# Side-chain recognition between a nanobody and a MarR family regulator

The target was a DNA-binding MarR family transcriptional regulator from Eubacteriales, possibly a single domain of it.

Target sequence: MTVAQFGVLEILYHKGDLRICDIIERTLSTGGNMTVVIDNLEKEGLVGRYSDPNDRRASLISITEKGKKLVEEIFPKHVENISEIFDVLSSEEKQSLIKLLKKVSGVEI

Starting nanobody, numbered sequentially rather than by an antibody scheme: QVQLQESGGGLVQAGGSLRLSCAASGSIADYIELTWYRQAPGKQREWVATMDRSGTLYYASSVEGRFTLSRDNAKNTVYLQMNSLKPEDTAVYYCNLLTRKGRYWGQGTQVTVSS

Predicted complex (target, then binder):
Amino acid sequence: MTVAQFGVLEILYHKGDLRICDIIERTLSTGGNMTVVIDNLEKEGLVGRYSDPNDRRASLISITEKGKKLVEEIFPKHVENISEIFDVLSSEEKQSLIKLLKKVSGVEI
Amino acid sequence: QVQLQESGGGLVQAGGSLRLSCAASGSIADYIELTWYRQAPGKQREWVATMDRSGTLYYASSVEGRFTLSRDNAKNTVYLQMNSLKPEDTAVYYCNLLTRKGRYWGQGTQVTVSS
């Protein structure tokens, strides 16, 4: 699994279903062809794609339960509990720390 | 649009069994994911069991060995066989179908397990 692929899964895991444009904005400067990244995740059954009910020409990308299990295997739940221990941090600071700790945990993204 | 209708819920004593059904108004043969969730009062919705598009079955650890997910494509119906029921299985059970055309939810069926 590439860093770009895991980044997409992690965002969908935390944010829910998103359009491709929303995923691009949130992954920031990952570059490359996000359509190809998402297509490969779909082929592996880690995401699904369905019509946006609010715009029939657009698609929403959804992490599957298989995809969620993969994210959870890489980032055990205790990392999220660690963030609660640091109550002195703002919500934004906690989210940044969680992202950094997930990167450092030895998972190739 | 696909409509989902759950049925088969009810009151059962601990150790008993129930079979939930989720009838779809259209074909389920081209699903991406078929999932059961449950929600107990005051708690967040919890994942129970999933069949992926290859037919591989996944279960939450709390129900593995007791619950069995299956489907009948001819009837466009998904089943959840629930054996060895416990009071902590008490919840509203929801069927979810993900297809390329949309994500669909049923209205839920109540399962109550008395001790």

All structures and binding outcomes described here were computed, not measured.

## Variant 1

Two substitutions were made in the binder: R to N at position 53 and G to I at position 102. R53, in CDR2, had hydrogen-bonded to the backbone of target E42 and K43, while G102, in CDR3, had only grazed target Y50.

The binder was predicted to hold the target far more loosely than the starting design did. No reliable complex emerged. A branched side chain may not have fitted where glycine stood, but the two effects could not be separated.

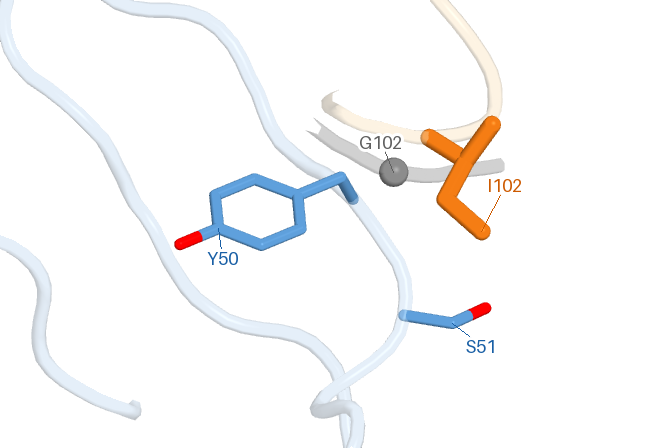
G to I at binder position 102 near target Y50 and S51, with the old side chain gray, the new one orange and target residues blue. Each close-up shows one of several predicted models, with close polar atoms joined by dashes; the discussion ignores those that don't recur across predictions.

## Variant 2

R to K at position 103 altered a CDR3 residue that formed a salt bridge with target D17, packed against Y50 and hydrogen-bonded to S62.

Compared with the starting design, this was predicted to enhance affinity, and the variant became the best design so far. Lysine kept all three interactions, so the contacts did not explain the gain. Its compact charged tip may simply have fitted the site better.

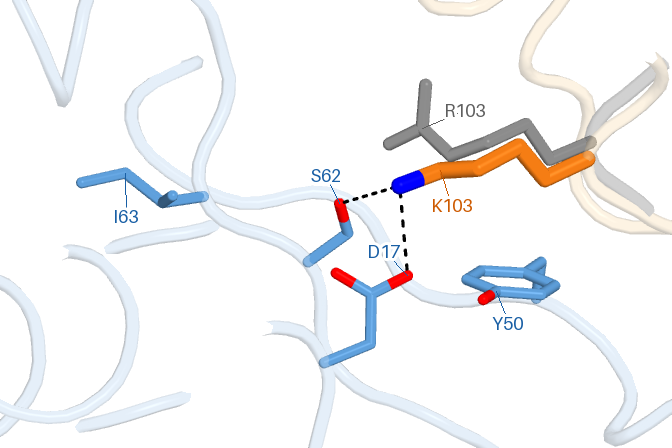
R to K at binder position 103, with target D17, Y50, S62 and I63.

## Variant 3

I to E at position 32 replaced a hydrophobic CDR1 side chain that rested against target G48.

The predicted effect was weaker binding than in the best design so far, and I32 was retained. The new carboxylate lay close to target E42. Repulsion between like charges, along with the loss of a nonpolar cover over the glycine, probably accounted for the decline.

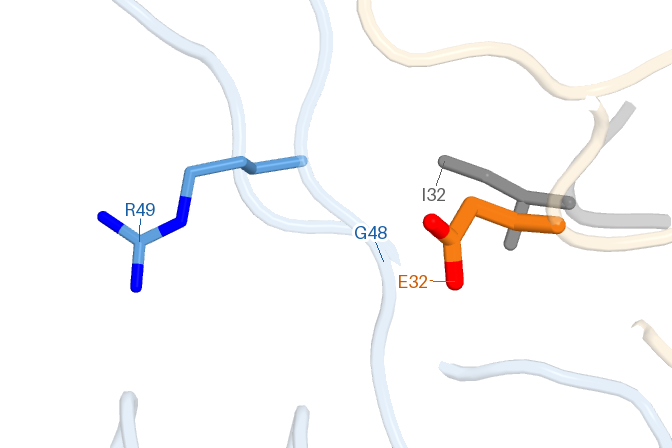
I to E at binder position 32, with target G48 and R49.

## Variant 4

L to G at position 98 was combined with G to R at position 102, both in CDR3. L98 had packed against target Y50, and G102 had brushed Y50 and S51.

The computed verdict was strongly unfavorable, and the pair was dropped. The binder could not be placed with confidence. Removing the leucine's nonpolar surface and adding bulk at the glycine were both plausible causes.

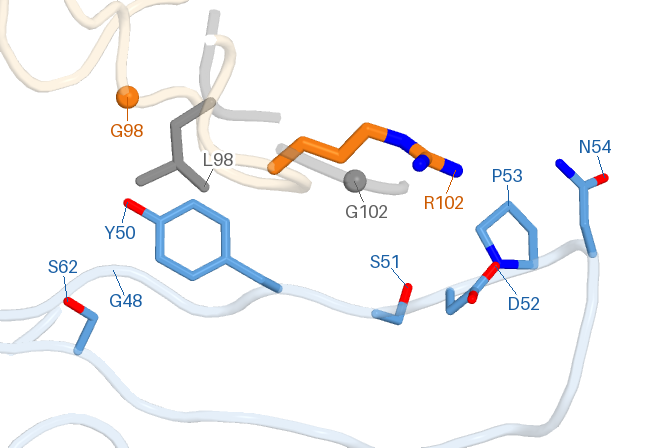
L to G at binder position 98 and G to R at 102, with target G48, Y50, S51, D52, P53, N54 and S62.

## Variant 5

This variant carried E to S at position 33 and K to H at position 103. E33, in CDR1, had lain against target T64 and E65 and hydrogen-bonded to the E65 backbone. K103 had engaged target D17, Y50 and S62.

According to the structural model, binding decreased sharply, so neither substitution was kept. No dependable pose was found. Serine is much shorter than glutamate, and histidine is mostly uncharged at neutral pH, so either anchor could have been lost.

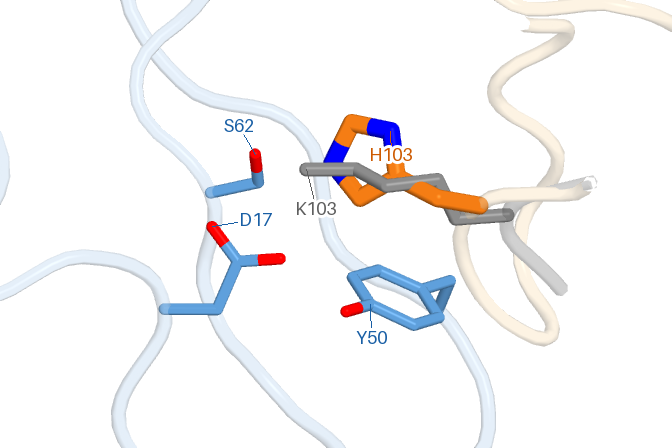
K to H at binder position 103, laid onto the earlier design's pose, with target D17, Y50 and S62.

## Variant 6

R to S at position 53 accompanied G to H at position 102. The arginine had bonded to the backbone of target E42 and K43, and the glycine had skimmed Y50 and S51.

The modelled binder gripped much more loosely than the best design so far, which stood. S53 made no stable contact, and H102 only grazed target Y50. Binder E33 and K101 gained hydrogen bonds to the backbone of target K66 and S51, respectively, but binder I32, L98 and R100 lost their contacts with G48, Y50 and S51. The interface appeared to have shifted, through either substitution or both.

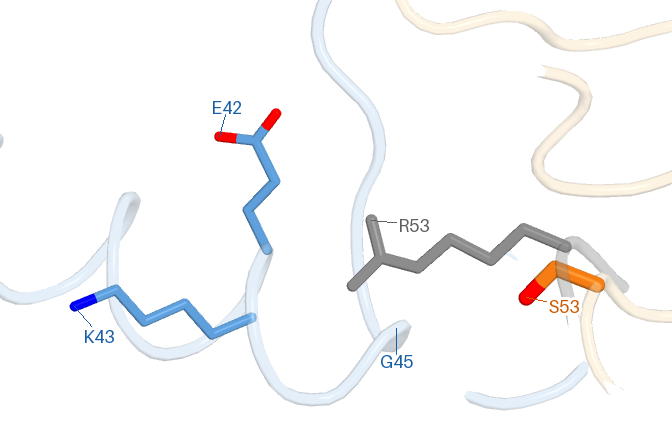
R to S at binder position 53, with target E42, K43 and G45.

## Variant 7

E to T at position 33 was tested alone, at the residue that met target T64 and E65.

It was predicted to reduce affinity and was not kept. The binder adopted a different pose, with T33 against target E80. The short, branched threonine apparently could not stand in for glutamate at the original site.

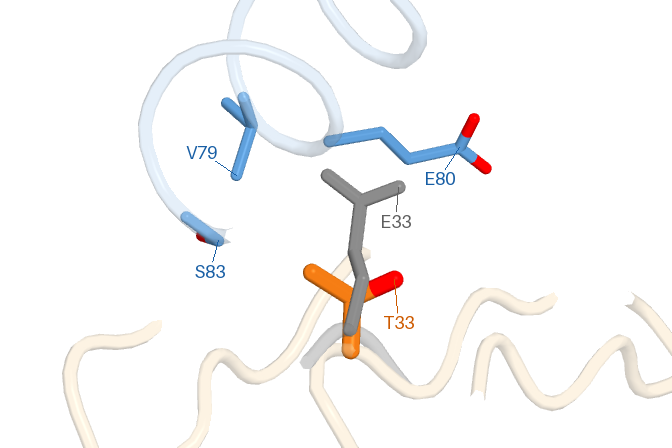
E to T at binder position 33, with the old binder laid onto the new pose, near target V79, E80 and S83.

## Variant 8

I to D at position 32 again changed the side chain covering target G48.

Binding was expected to become weaker, and isoleucine stayed. Aspartate made only glancing contact with target G48 and R49, and binder R53 lost its hydrogen bond to the backbone of target K43. As with glutamate, an acid seemed a poor replacement for nonpolar packing here.

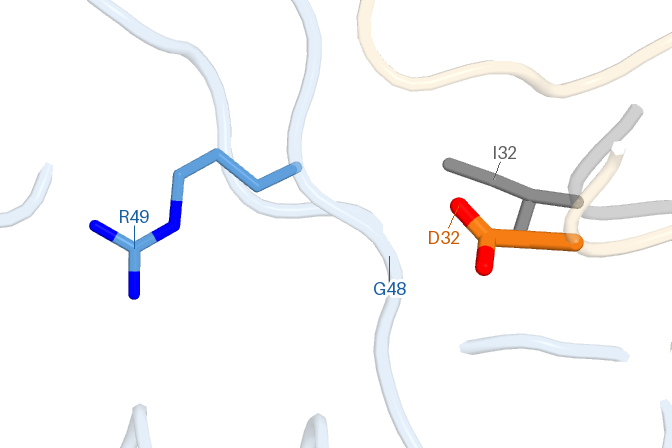
I to D at binder position 32, with target G48 and R49.

## Variant 9

T to S at position 50 was paired with R to P at position 100. T50, in CDR2, had packed against target E65, and R100, in CDR3, had shared a backbone-to-backbone hydrogen bond with target S51.

The computed assessment was favorable, making this the best design so far. S50 scarcely reached target E65, while P100 preserved the backbone bond. Binder E33 gained a hydrogen bond to the backbone of target K66, and binder D52 formed a salt bridge with that lysine. Proline may have stiffened the loop, or serine allowed closer seating, but neither was tested alone.

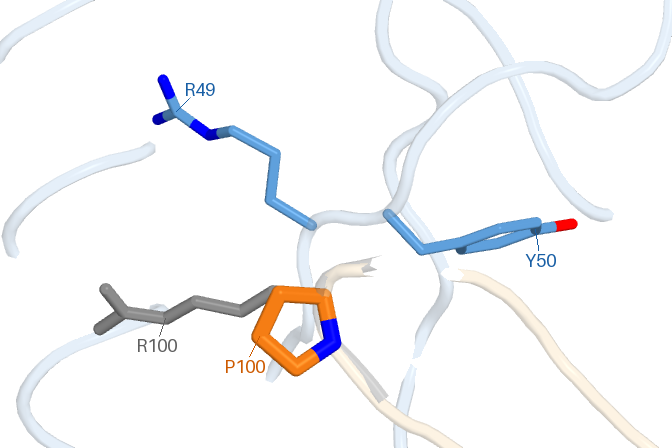
R to P at binder position 100, with target R49 and Y50.

## Variant 10

Two phenylalanines were introduced: S to F at position 50 and L to F at position 98. The serine had made marginal contact with target E65, and the leucine had packed against target Y50.

In the structural model, binding increased, and both substitutions were carried forward into the new best design so far. F50 lay against target E65 and K66, and F98 spread across G48, Y50, S62 and T64. Binder D52 and R53 gained packing on target K66 and G45, respectively, although binder Y58 left K66. Added nonpolar contact was the likely benefit, since even charged residues offer hydrocarbon stems to an aromatic ring. Each ring's share was unresolved.

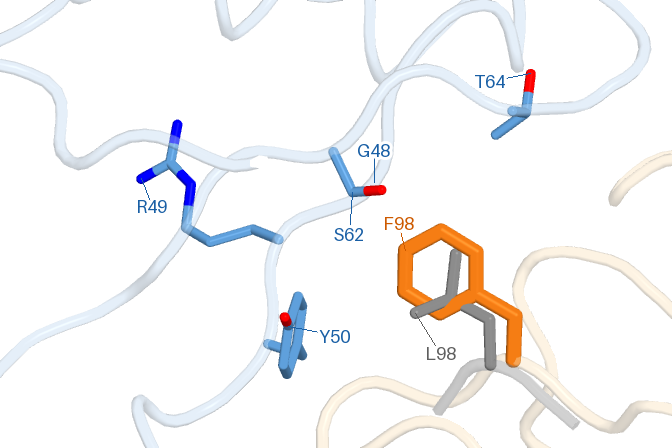
L to F at binder position 98, with target G48, R49, Y50, S62 and T64.

## Variant 11

T to N at position 35, in CDR1, came with G to P at position 102. The old residues had lightly touched target E65 and Y50, respectively.

The predicted hold was far looser than that of the best design so far, and both were discarded. N35 remained peripheral, P102 packed against target S51 and P53, and binder framework residue W47 lost its contact with target E65. Proline may have distorted a loop that relied on glycine's flexibility, though the asparagine could also have been responsible.

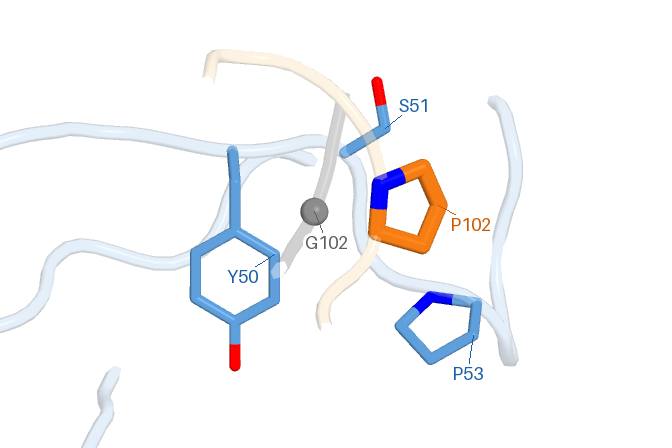
G to P at binder position 102, with target Y50, S51 and P53.

## Variant 12

E to Y at position 33 replaced a residue that now packed against target T64 and E65 and hydrogen-bonded to the backbone of both E65 and K66.

This was predicted to reduce affinity greatly, and E33 stayed. No convincing complex was obtained. A carboxylate can accept hydrogen bonds from neighboring backbone NH groups, an arrangement that a bulky phenol probably could not reproduce.

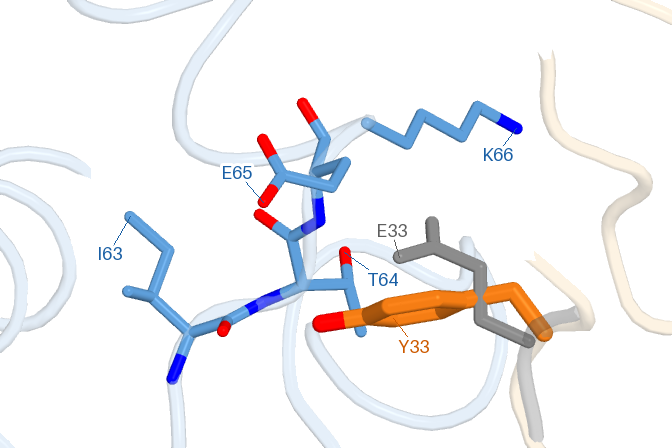
E to Y at binder position 33, laid onto the earlier design's pose, with target I63, T64, E65 and K66.

## Variant 13

F to L at position 98 was joined by T to A at position 99. F98 had covered target G48, Y50, S62 and T64, whereas T99 had just skirted R49 and Y50.

The expected binding was neither stronger nor weaker, so the best design so far was unchanged. L98 packed only against target Y50, and A99 stayed at the margin. Unless alanine offset a loss, the ring's wider coverage mattered little, which pointed indirectly to F50 as the source of the gain in variant 10.

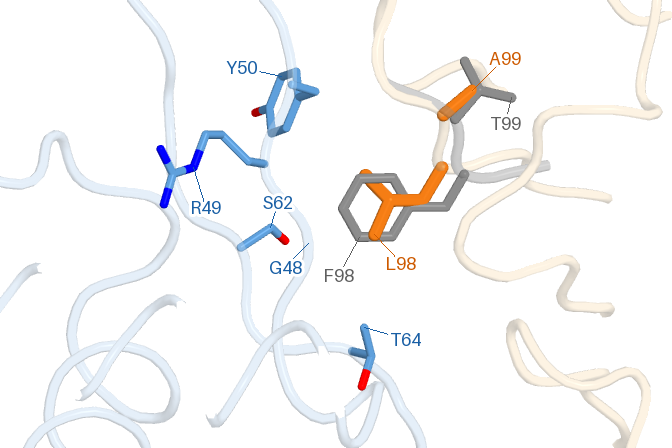
F to L at binder position 98 and T to A at 99, with target G48, R49, Y50, S62 and T64.

## Variant 14

R to K at position 53 was made with P to D at position 100. R53 had bonded to the backbone of target E42 and packed against G45, and P100 had paired with the backbone of target S51.

The computed effect was neutral, and the pair was not adopted. Both new residues reproduced the old contacts. Lysine can donate a hydrogen bond as arginine does, and a bond between backbones presumably asked little of the side chain at position 100.

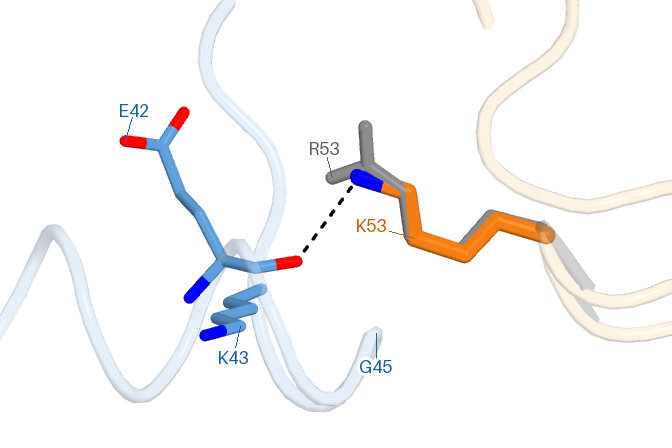
R to K at binder position 53, with target E42, K43 and G45.

## Variant 15

Y to I at position 31, in CDR1, was combined with K to R at position 103. Y31 had no persistent target contact, while K103 had engaged target D17, Y50 and S62.

According to the model, binding decreased, and both were set aside. I31 likewise made no lasting contact. R103 hydrogen-bonded to target S62 and the I63 backbone but lacked the D17 salt bridge and Y50 packing. Together with variant 2, this suggested that arginine was the main cause.

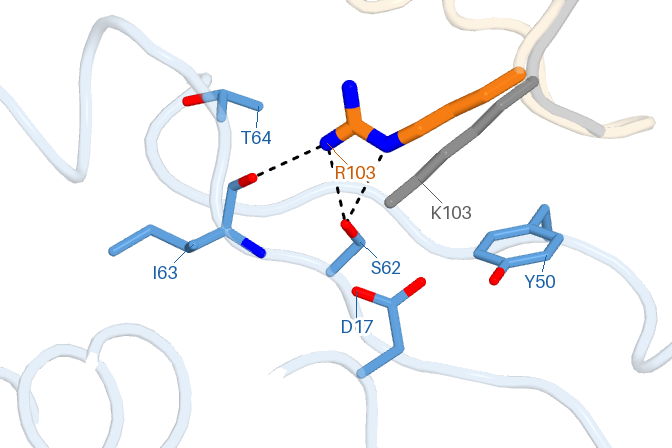
K to R at binder position 103, with target D17, Y50, S62, I63 and T64.

## Variant 16

E to S at position 33 was now made alone, at the residue that packed against target T64 and bonded to the backbone of E65 and K66.

The binder was predicted to hold on far more loosely than the best design so far, and glutamate was retained. The pose could not be established. Serine probably lacked the reach and charge for this site, and it may by itself have accounted for the result of variant 5.

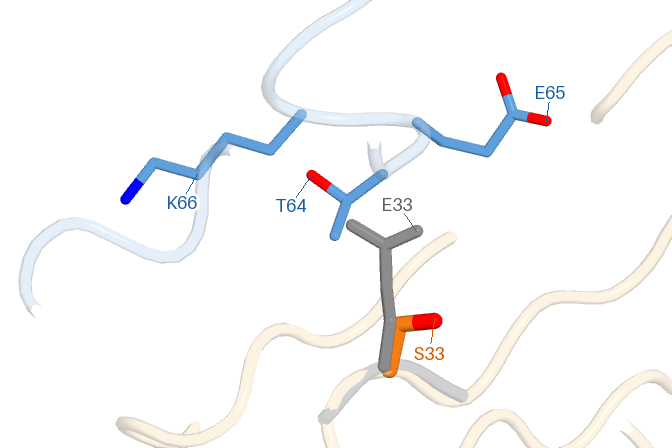
E to S at binder position 33, laid onto the earlier design's pose, with target T64, E65 and K66.

## Variant 17

R to N at position 53 was also made alone. The arginine had bonded to the backbone of target E42 and rested against G45.

The substitution was predicted to preserve affinity, and the best design so far kept R53. Asparagine hydrogen-bonded to the backbone of target E42 and K43, so a neutral donor seemed sufficient. This cast suspicion on I102 in variant 1, although that variant had a different background.

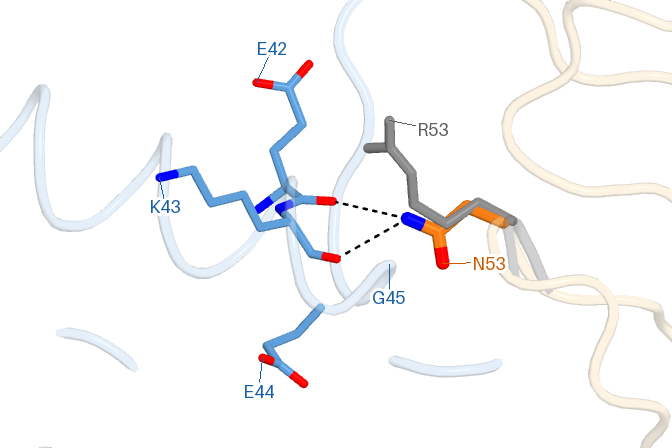
R to N at binder position 53, with target E42, K43, E44 and G45.

## Variant 18

I to D at position 32 was paired with F to K at position 50. I32 had covered target G48, and F50 had lain against target E65 and K66.

The predicted effect was much weaker binding, and neither substitution was kept. The model offered no trustworthy pose. Aspartate had already been unfavorable alone, and lysine may have added to the cost by replacing an aromatic surface with a positive charge near target K66.

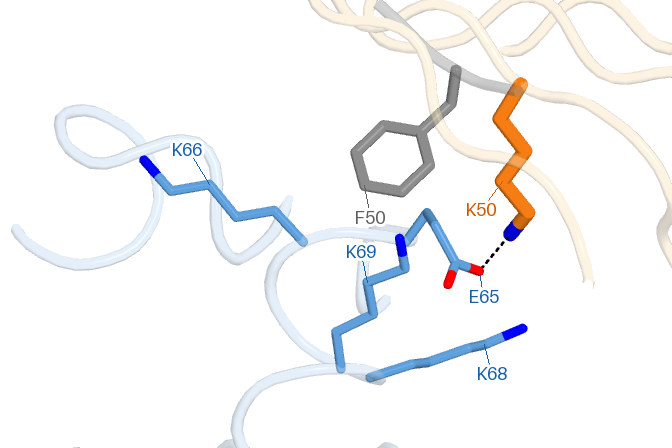
F to K at binder position 50, with target E65, K66, K68 and K69.

## The best design and the target's preferences

Variant 10 was the best overall, with a confidently modelled interface and far better predicted binding than the starting design. Its net substitutions were T to F at position 50, L to F at 98, R to P at 100 and R to K at 103.

Final sequence: QVQLQESGGGLVQAGGSLRLSCAASGSIADYIELTWYRQAPGKQREWVAFMDRSGTLYYASSVEGRFTLSRDNAKNTVYLQMNSLKPEDTAVYYCNLFTPKGKYWGQGTQVTVSS

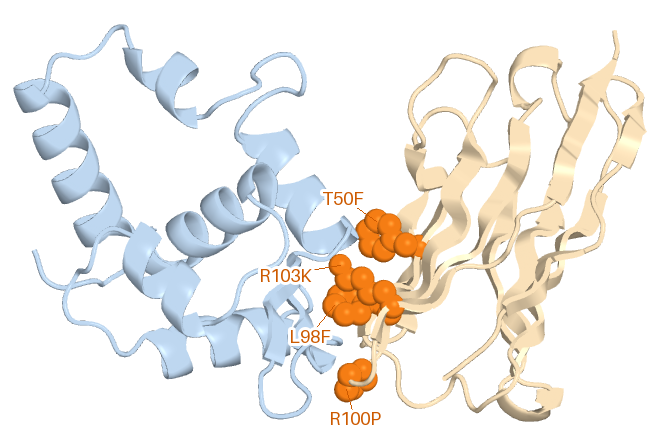
The whole final complex, with the target pale blue, the binder pale orange and side chains that differ from the start as orange spheres.

Around target T64, E65 and K66, the predictions favored glutamate at binder position 33 for its bonds to the backbone. Serine, threonine and tyrosine all fared worse. They also favored an aromatic ring at binder position 50, though its contribution was never isolated. Binder Y37 and W47 met target E65, binder D52 formed a salt bridge with K66, and binder Y58 packed against K69, but none of these was varied.

On the target strands, the predictions favored nonpolar isoleucine at binder position 32, over G48, and either leucine or phenylalanine at 98, against Y50. Lysine was preferred to arginine at binder position 103, where it joined target D17, Y50 and S62. Binder position 53 accepted arginine, lysine or asparagine as a donor to the target E42 backbone, and position 100 kept its backbone bond to target S51 with several different side chains.

The predictions argued against acids at binder position 32, against replacing E33 and, less directly, against replacing G102. Every variant that altered this glycine was predicted to bind far more weakly, although each also carried a second substitution.